# Fitting a minibinder to a DksA-type protein

The target is a DksA C4-type domain-containing protein from Odoribacter splanchnicus, or possibly just one domain of it. The binding site is largely helical, with hydrophobic and aromatic side chains bordered by loops.

Target sequence: MNGKICALDEFKEFLKQLVESGRLEGTELGVAKLVLGKGYGVLSPEQMKVFDRMIDTNVIENCQRCGVPIPWEEMFIAIDNGGYCCYCQHMMEKIEKE

Starting minibinder, 83 residues: SRLREEIEETLRDMLAAVTEPTTRRQLEEKIRRIRRALREGASPEVFEEFIREMREFVENHSFSPIFKVFADELIKLLFEIMN

Here is the predicted structure of the unmutated complex.
């Protein structure tokens, strides 16, 4: 039971963060906005290919340090920090200060 | 009724996310069985089996991230309809 952690809601928040960050341009940006506004099912087959590739190239499945899967709610932070979950990012920052 | 509408929307989105013909046919058969179970008011045990089947289906295939998101949503909704 997923409780309060709903994969679809967290995925949409990630997509919104990606759109707002300015990392997307052109067709990818337009398709992402369309999914946020009207849903995945309104995309044409070609738009779905663009969307799926955009997600594949932007997500990081596993933390580069510890290997645990990165949840959607941490995904934008992970792409911004080079591929680390929040725990490993914190540990690396702590070591660097020492 | 709202729950059934959400399930149907999720099923449509899942099917839209799959293009490989063999996998698409397998998904279509699973969807038909789910729709029948909803129509006929199947027991919770039937929906528990669909959840198990869907998890196995996802595990044994290389699905896109968006399909996996919808599959997780479907599983959540099937748990809710059992209760």
């Amino acid at each position: 039971m997923n409780g309060k952690i709903c994969a679809l809601d967290e995925f949409k928040e990630f997509l919104k963060q990606l759109v707002e960050s300015g990392r997307l341009e052109g067709t990818e940006l337009g398709v992402a906005k369309l999914v946020l506004g009207k849903g995945y099912g309104v995309l044409s087959p070609e738009q779905m290919k663009v969307f799926d590739r955009m997600i594949d190239t932007n997500v990081i499945e596993n933390c580069q340090r510890c290997g645990v899967p990165i949840p959607w709610e941490e995904m934008f932070i992970a792409i911004d920090n080079g591929g680390y979950c929040c725990y490993c990012q914190h540990m690396m920052e702590k070591i660097e200060k020492e | 009724s709202r729950l059934r509408e959400e399930i149907e929307e999720t099923l449509r989105d899942m099917l839209a996310a799959v293009t490989e013909p063999t996998t698409r046919r397998q998904l279509e058969e699973k969807i038909r069985r789910i729709r029948r179970a909803l129509r006929e008011g199947a027991s919770p045990e039937v929906f528990e089996e669909f959840i198990r089947e869907m998890r196995e289906f996802v595990e044994n295939h290389s699905f896109s991230p968006i399909f996996k998101v919808f599959a997780d949503e479907l599983i959540k909704l099937l748990f809710e309809i059992m209760n």

At the start, the binder's helix 4 lays Pro65, Ile66, Val69 and Phe70 across the target's Leu8, Phe11, Tyr40, Phe51, Ile55 and Trp72. Binder helix 1 lies alongside, near the target's Tyr40, Gly41 and Met48. Each variant is built on the best design so far, called the baseline, and compared with it. All structures and binding effects here are computed, and confirming them would take experiments.

## The middle of helix 4 and its neighbors

When A16G/V69F is applied, contact with the target should weaken sharply, and no reliable bound arrangement emerges. In the baseline, the binder's Ala16 touches target Met48, and Val69 nestles among target Leu8, Phe11 and Trp72. A phenyl ring may be too large for that space, while glycine removes a contact and tends to destabilize helices. Either could be responsible.

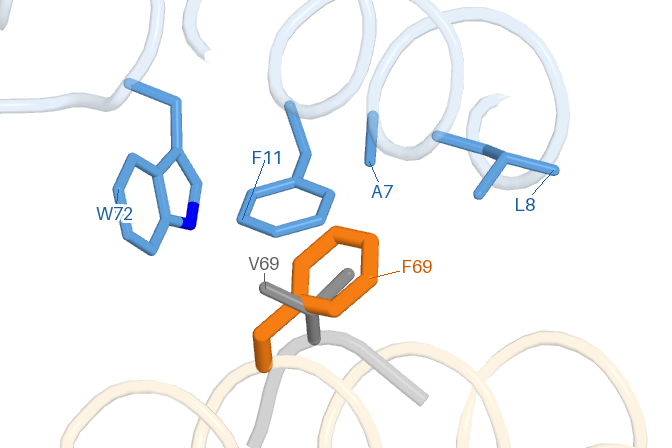
V69F beside target Ala7, Leu8, Phe11 and Trp72, with the old side chain in gray, the new one in orange and the target's residues in blue. Dashes in these pictures mark polar contacts in a single prediction; the text counts only contacts that most of the models share.

Grafting E73Q/K76T onto the baseline is predicted to improve its grip. The binder's Gln73 keeps the glutamate's contact with target Leu8 and adds Cys6, while position 76 moves from target Cys6 to Lys4. Neutral side chains may sit more comfortably on this partly greasy edge than charged ones. The gain comes even though binder Asp13 loses its hydrogen bond to the backbone of target Gly41. Both replacements join the baseline.

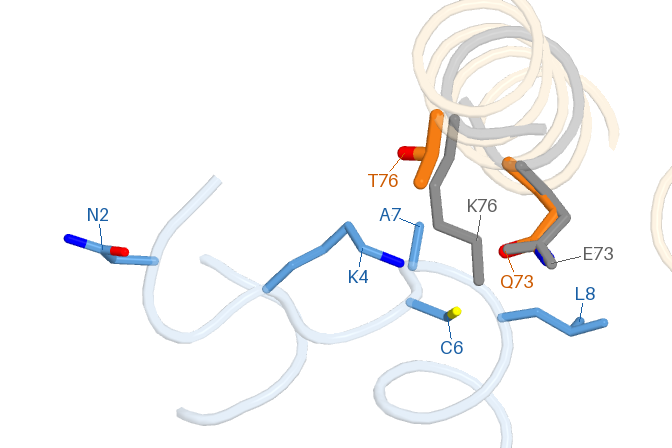
E73Q/K76T near target Lys4, Cys6, Ala7 and Leu8.

The A17Q/F70A variant's affinity is estimated to be far lower than the baseline's. The binder's Gln17 still meets target Tyr40, as alanine did, but position 70 gives up Tyr40 and touches Leu8 instead. The binder shifts, gaining some contacts elsewhere while its Pro65 leaves target Trp72. Losing the large ring at 70 is a plausible cause, though the longer side chain at 17 may contribute.

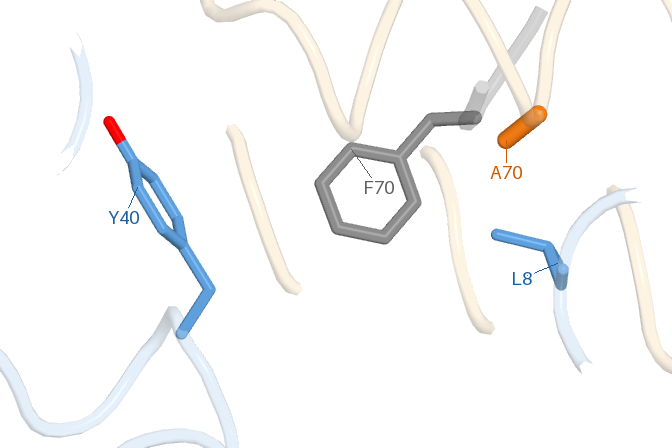
F70A with target Leu8 and Tyr40.

## The flanks of the interface

After A16M/E80L, the binder is expected to hold on about as tightly as the baseline does. Its Met16 keeps target Met48 and also reaches Gly41. Binder Leu80 rests against target Asn2, where the glutamate only grazed Lys4, and the hydrogen bond from binder Asp13 to target Gly41 returns. These peripheral additions may be too exposed to count for much, and the baseline stays.

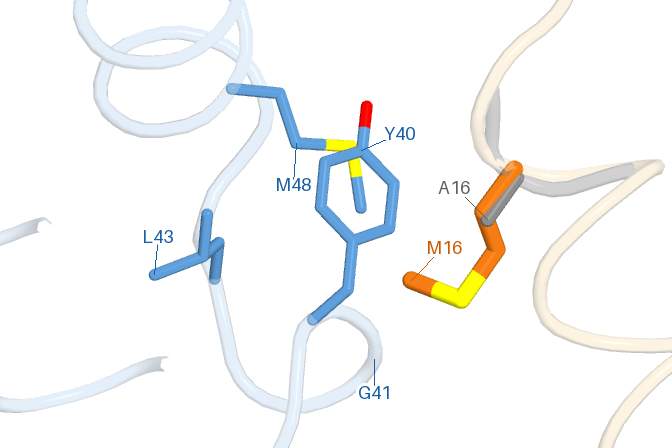
A16M near target Tyr40, Gly41, Leu43 and Met48.

Taken as a pair, Q73V/F79L appears binding-neutral in the prediction. The binder's Val73 keeps target Leu8 and trades Cys6 for Ala7, while position 79 has no lasting contact before or after. The binder also shifts: its Glu9 forms a salt bridge with target Lys12, but its Glu6 nears the like-charged target Asp9, and its Pro65 leaves target Ile55 and Trp72. Gains and losses seem to cancel, and neither replacement is kept.

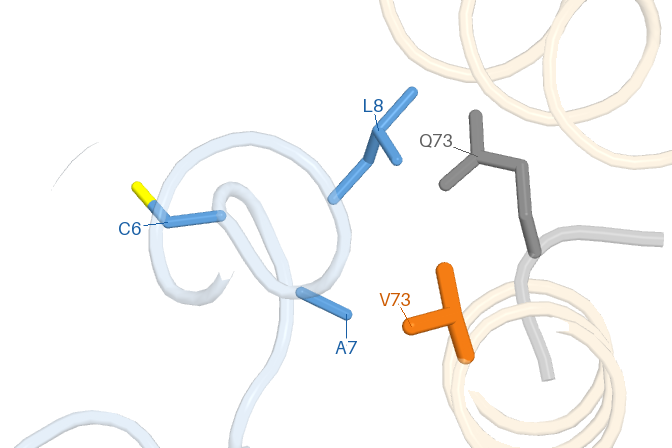
Q73V beside target Cys6, Ala7 and Leu8.

## The hydrophobic center

With V69Y/F70Y, contact with the target should become much weaker, and the complex cannot be modelled with confidence. The binder's Val69 was enclosed by target Leu8, Phe11 and Trp72, and its Phe70 leaned on target Tyr40. This is the second ring at 69 to accompany a collapse, which suggests limited room. Each tyrosine also brings a hydroxyl that is costly to bury without a partner.

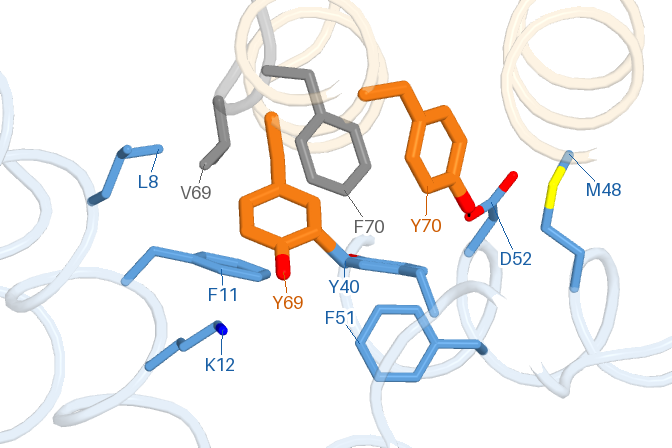
V69Y/F70Y among target residues including Leu8, Phe11, Tyr40 and Phe51.

Putting I66G/F70Y into the baseline is predicted to loosen its grip severely, again with no dependable placement on the target. The binder's Ile66 normally fills the space between target Phe11, Tyr40 and Phe51. Glycine would leave that aromatic cluster uncovered and make the helix floppier. Since tyrosine at 70 comes along too, the damage cannot be assigned to one position.

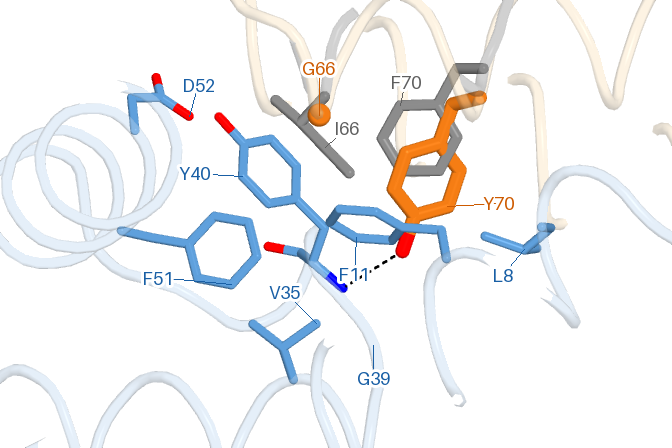
I66G/F70Y near target Leu8, Phe11, Tyr40 and Phe51.

## Helix 1 and the aromatic cluster

The A17R/T76H variant's affinity is computed to be lower than the baseline's. The binder's Arg17 leaves target Tyr40 for Met48 and Asp52, forming a salt bridge with the latter, and position 76 swaps target Lys4 for Cys6. Meanwhile, binder Ile66 loses target Tyr40 and binder Pro65 loses target Ile55, though both find other partners. A surface salt bridge competes with water, and may be poor compensation for disturbed hydrophobic packing.

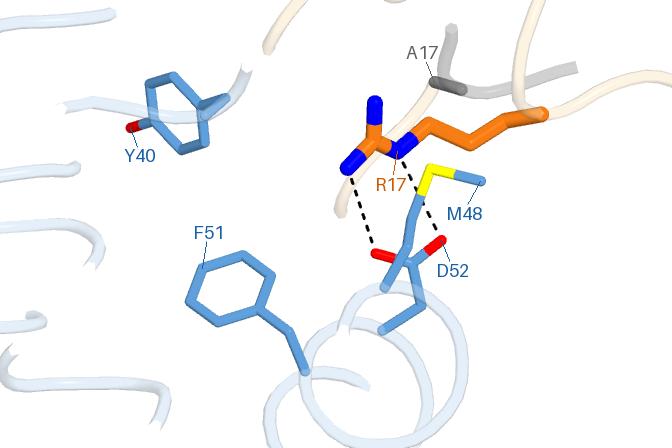
A17R with target Tyr40, Met48, Phe51 and Asp52.

After A17P/I66L, the modelled binder holds on about as tightly as the baseline. Its Leu66 meets the same target Phe11, Tyr40 and Phe51 as isoleucine, as suits a hydrophobe of equal size. Binder Pro17 only brushes target Tyr40 and Asp52, but binder Asp13 now lies against Tyr40, and Pro65 trades target Ile55 for Val59 and Glu61. With no net gain, the baseline stands.

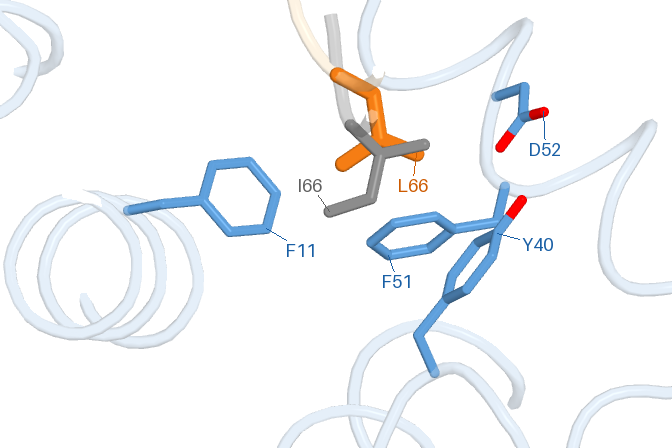
I66L against target Phe11, Tyr40, Phe51 and Asp52.

Taken together, D13E/I66L appears to disfavor binding strongly in the prediction, which yields no trustworthy complex. Leucine at 66 was just tolerated in other company, so suspicion falls on position 13. The binder's Asp13 only skims target Tyr40 and Gly41, and a longer acid might push its charge into that surface. Those light contacts do not readily explain so large a drop, however.

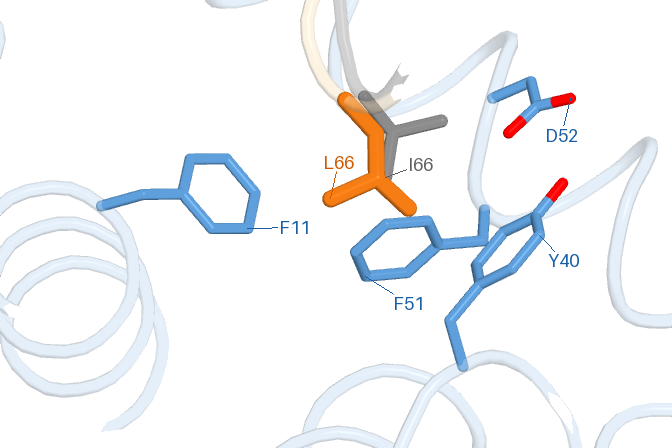
I66L with target Phe11, Tyr40, Phe51 and Asp52.

When I66M/F79Q is applied, contact with the target should weaken. The binder's Met66 keeps target Phe11, Tyr40 and Phe51, and Gln79 grazes target Lys4 where phenylalanine had no steady partner. The contacts leave the loss unexplained. Flexible methionine may fill the cluster less snugly, or Phe79 may help support the binder's own fold.

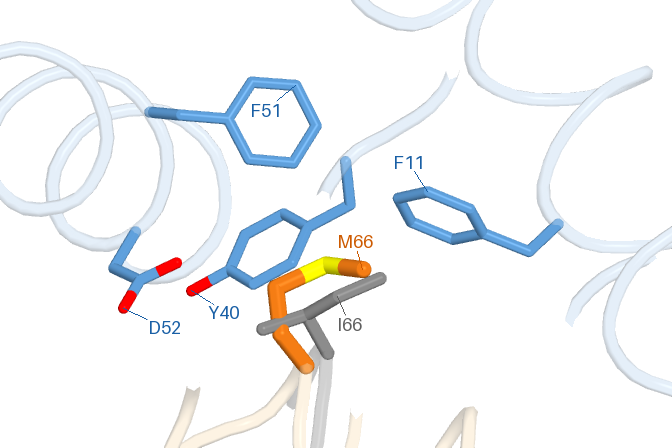
I66M beside target Phe11, Tyr40, Phe51 and Asp52.

## Around the target's Tyr40

Grafting F70L/Q73L onto the baseline is expected to loosen its grip greatly. The binder's Leu70 loses target Tyr40 and finds no stable substitute, while Leu73 keeps target Leu8 but drops Cys6. Valine at 73 also dropped Cys6 without a net penalty, which points toward position 70. Being hydrophobic seems insufficient there, and the reach and flat face of phenylalanine probably matter.

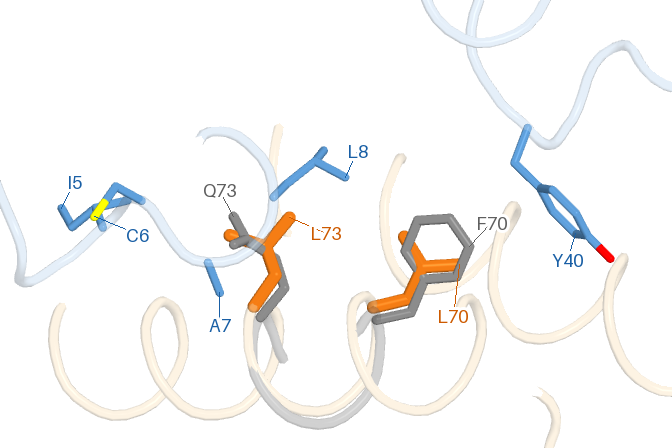
F70L/Q73L near target Cys6, Ala7, Leu8 and Tyr40.

The D13N/E80I variant's affinity is estimated to be close to the baseline's. The binder's Asn13 hydrogen-bonds to the backbone of target Gly41, which the aspartate only skimmed, and Ile80 reaches target Met1 in place of a faint contact with Lys4. Once again, that hydrogen bond and a hydrophobe at 80 bring no clear benefit, perhaps because both lie at the rim. Neither replacement is carried forward.

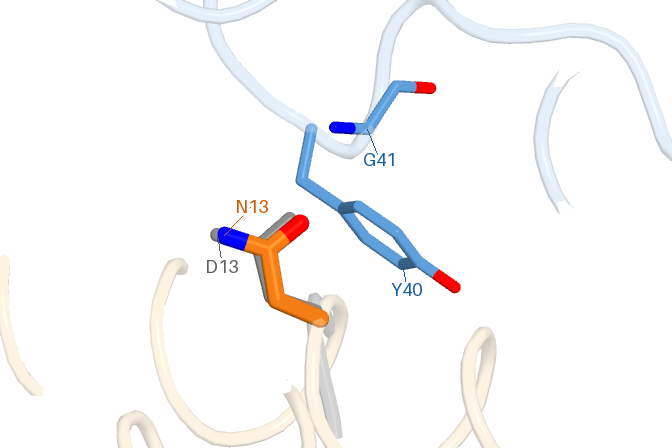
D13N beside target Tyr40 and Gly41.

After A17M/E80Q, the binder is predicted to hold on far more loosely than the baseline. Its Met17 still touches target Tyr40, and Gln80 has no steady partner. The telling changes are elsewhere: binder Ile66 slips from target Phe11 toward Asp52 and Ile55, and binder Pro65 loses Ile55. A long side chain at 17 may pry the center out of register, a reading that also fits the glutamine and arginine variants.

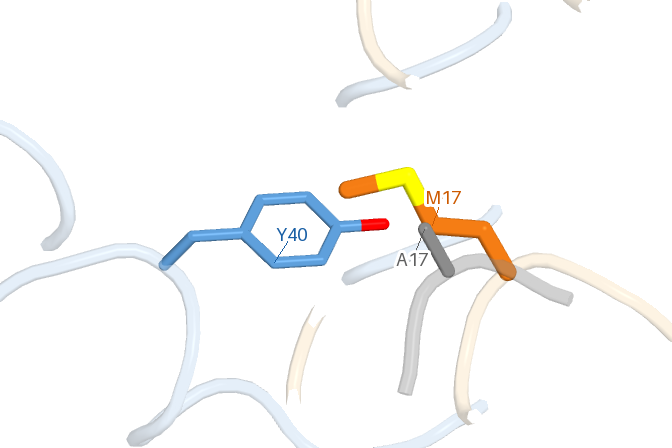
A17M next to target Tyr40.

## The ends of helix 4

Taken as a pair, P65I/D72E appears to favor binding in the prediction. The binder's Pro65 touched target Ile55 and Trp72. Isoleucine keeps both, extends to target Asp56, Val59 and Glu61, and makes a backbone hydrogen bond to Asp56. Unlike proline, it has a backbone NH to donate and a branched side chain that projects outward. Binder Ile66 gains target Asp52, while Glu72 only grazes target Ala7, as aspartate did. Position 65 is thus the likelier source of the gain, and both replacements enter the baseline.

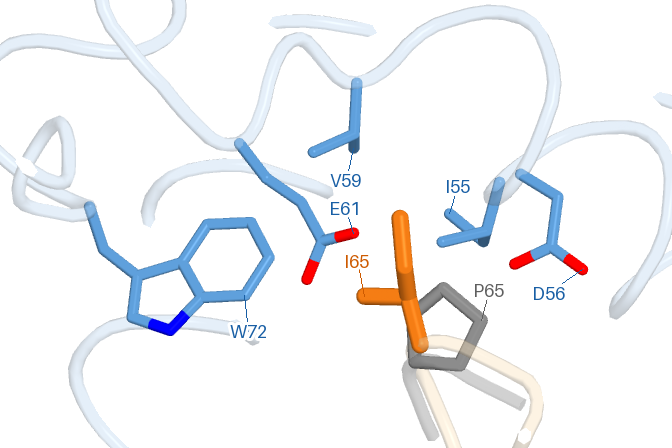
P65I among target Ile55, Asp56, Val59, Glu61 and Trp72.

With F63L/T76G, contact with the target should strengthen. Binder position 63, in a loop, has no steady contact either way. Gly76 lightly touches target Gly3, Lys4 and Ile5, where threonine grazed only Lys4. The target's Met1 now lies against binder Val58 and Ala71, and its backbone hydrogen-bonds to binder Arg55. Removing the side chain at 76 may let the target's N-terminal tail settle onto the binder, though a role for Leu63 cannot be excluded. Binder Ala16 loses target Met48 and Ile65 loses target Asp56, yet the pair comes out ahead and is kept.

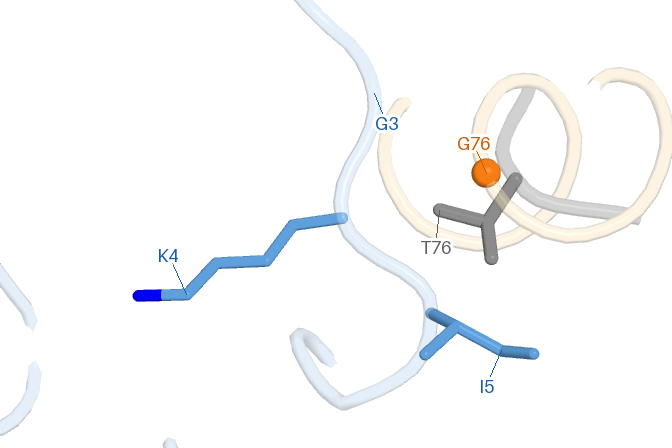
T76G alongside target Gly3, Lys4 and Ile5.

## What this target wants

That last variant is the best overall. It carries F63L/P65I/D72E/E73Q/K76G relative to the start and is predicted to bind far better, with a confidently modelled interface.

Final sequence: SRLREEIEETLRDMLAAVTEPTTRRQLEEKIRRIRRALREGASPEVFEEFIREMREFVENHSLSIIFKVFAEQLIGLLFEIMN

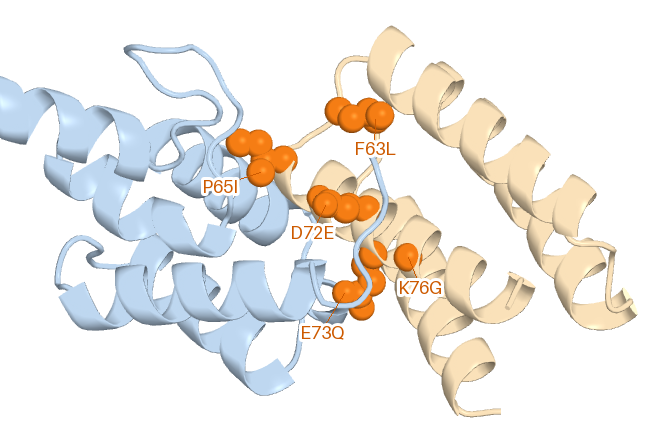
The whole final complex, with the target in pale blue, the binder in pale orange and the side chains that differ from the start as orange spheres.

The predictions favor a closely fitted hydrophobic stripe on binder helix 4. Isoleucine at 65 covers target Ile55, Val59 and Trp72, and isoleucine, or perhaps leucine, at 66 fills the target's Phe11, Tyr40 and Phe51 cluster. Compact valine at 69 fits among target Leu8, Phe11 and Trp72, while phenylalanine at 70 spans target Leu8 and Tyr40. On helix 1, a small residue at 17 suits the spot beside target Tyr40.

At the edges, the favored design uses polar side chains and leaves room. Binder Lys68 forms a salt bridge with target Glu61, Gln73 hydrogen-bonds to the backbone of target Leu8, and Glu72 pairs backbone to backbone with target Lys4. With glycine at binder position 76, the target's tail lies along helices 3 and 4.

Because the replacements came in pairs, individual blame is an inference. Still, the predictions argue against rings at binder position 69, any of the tested substitutes for Phe70, glycine or methionine at 66, long side chains at 17 and glutamate at 13. Extra contacts from positions 13, 16 and 80 offer little predicted return, and new contacts at the rim do not appear to make up for a disturbed center.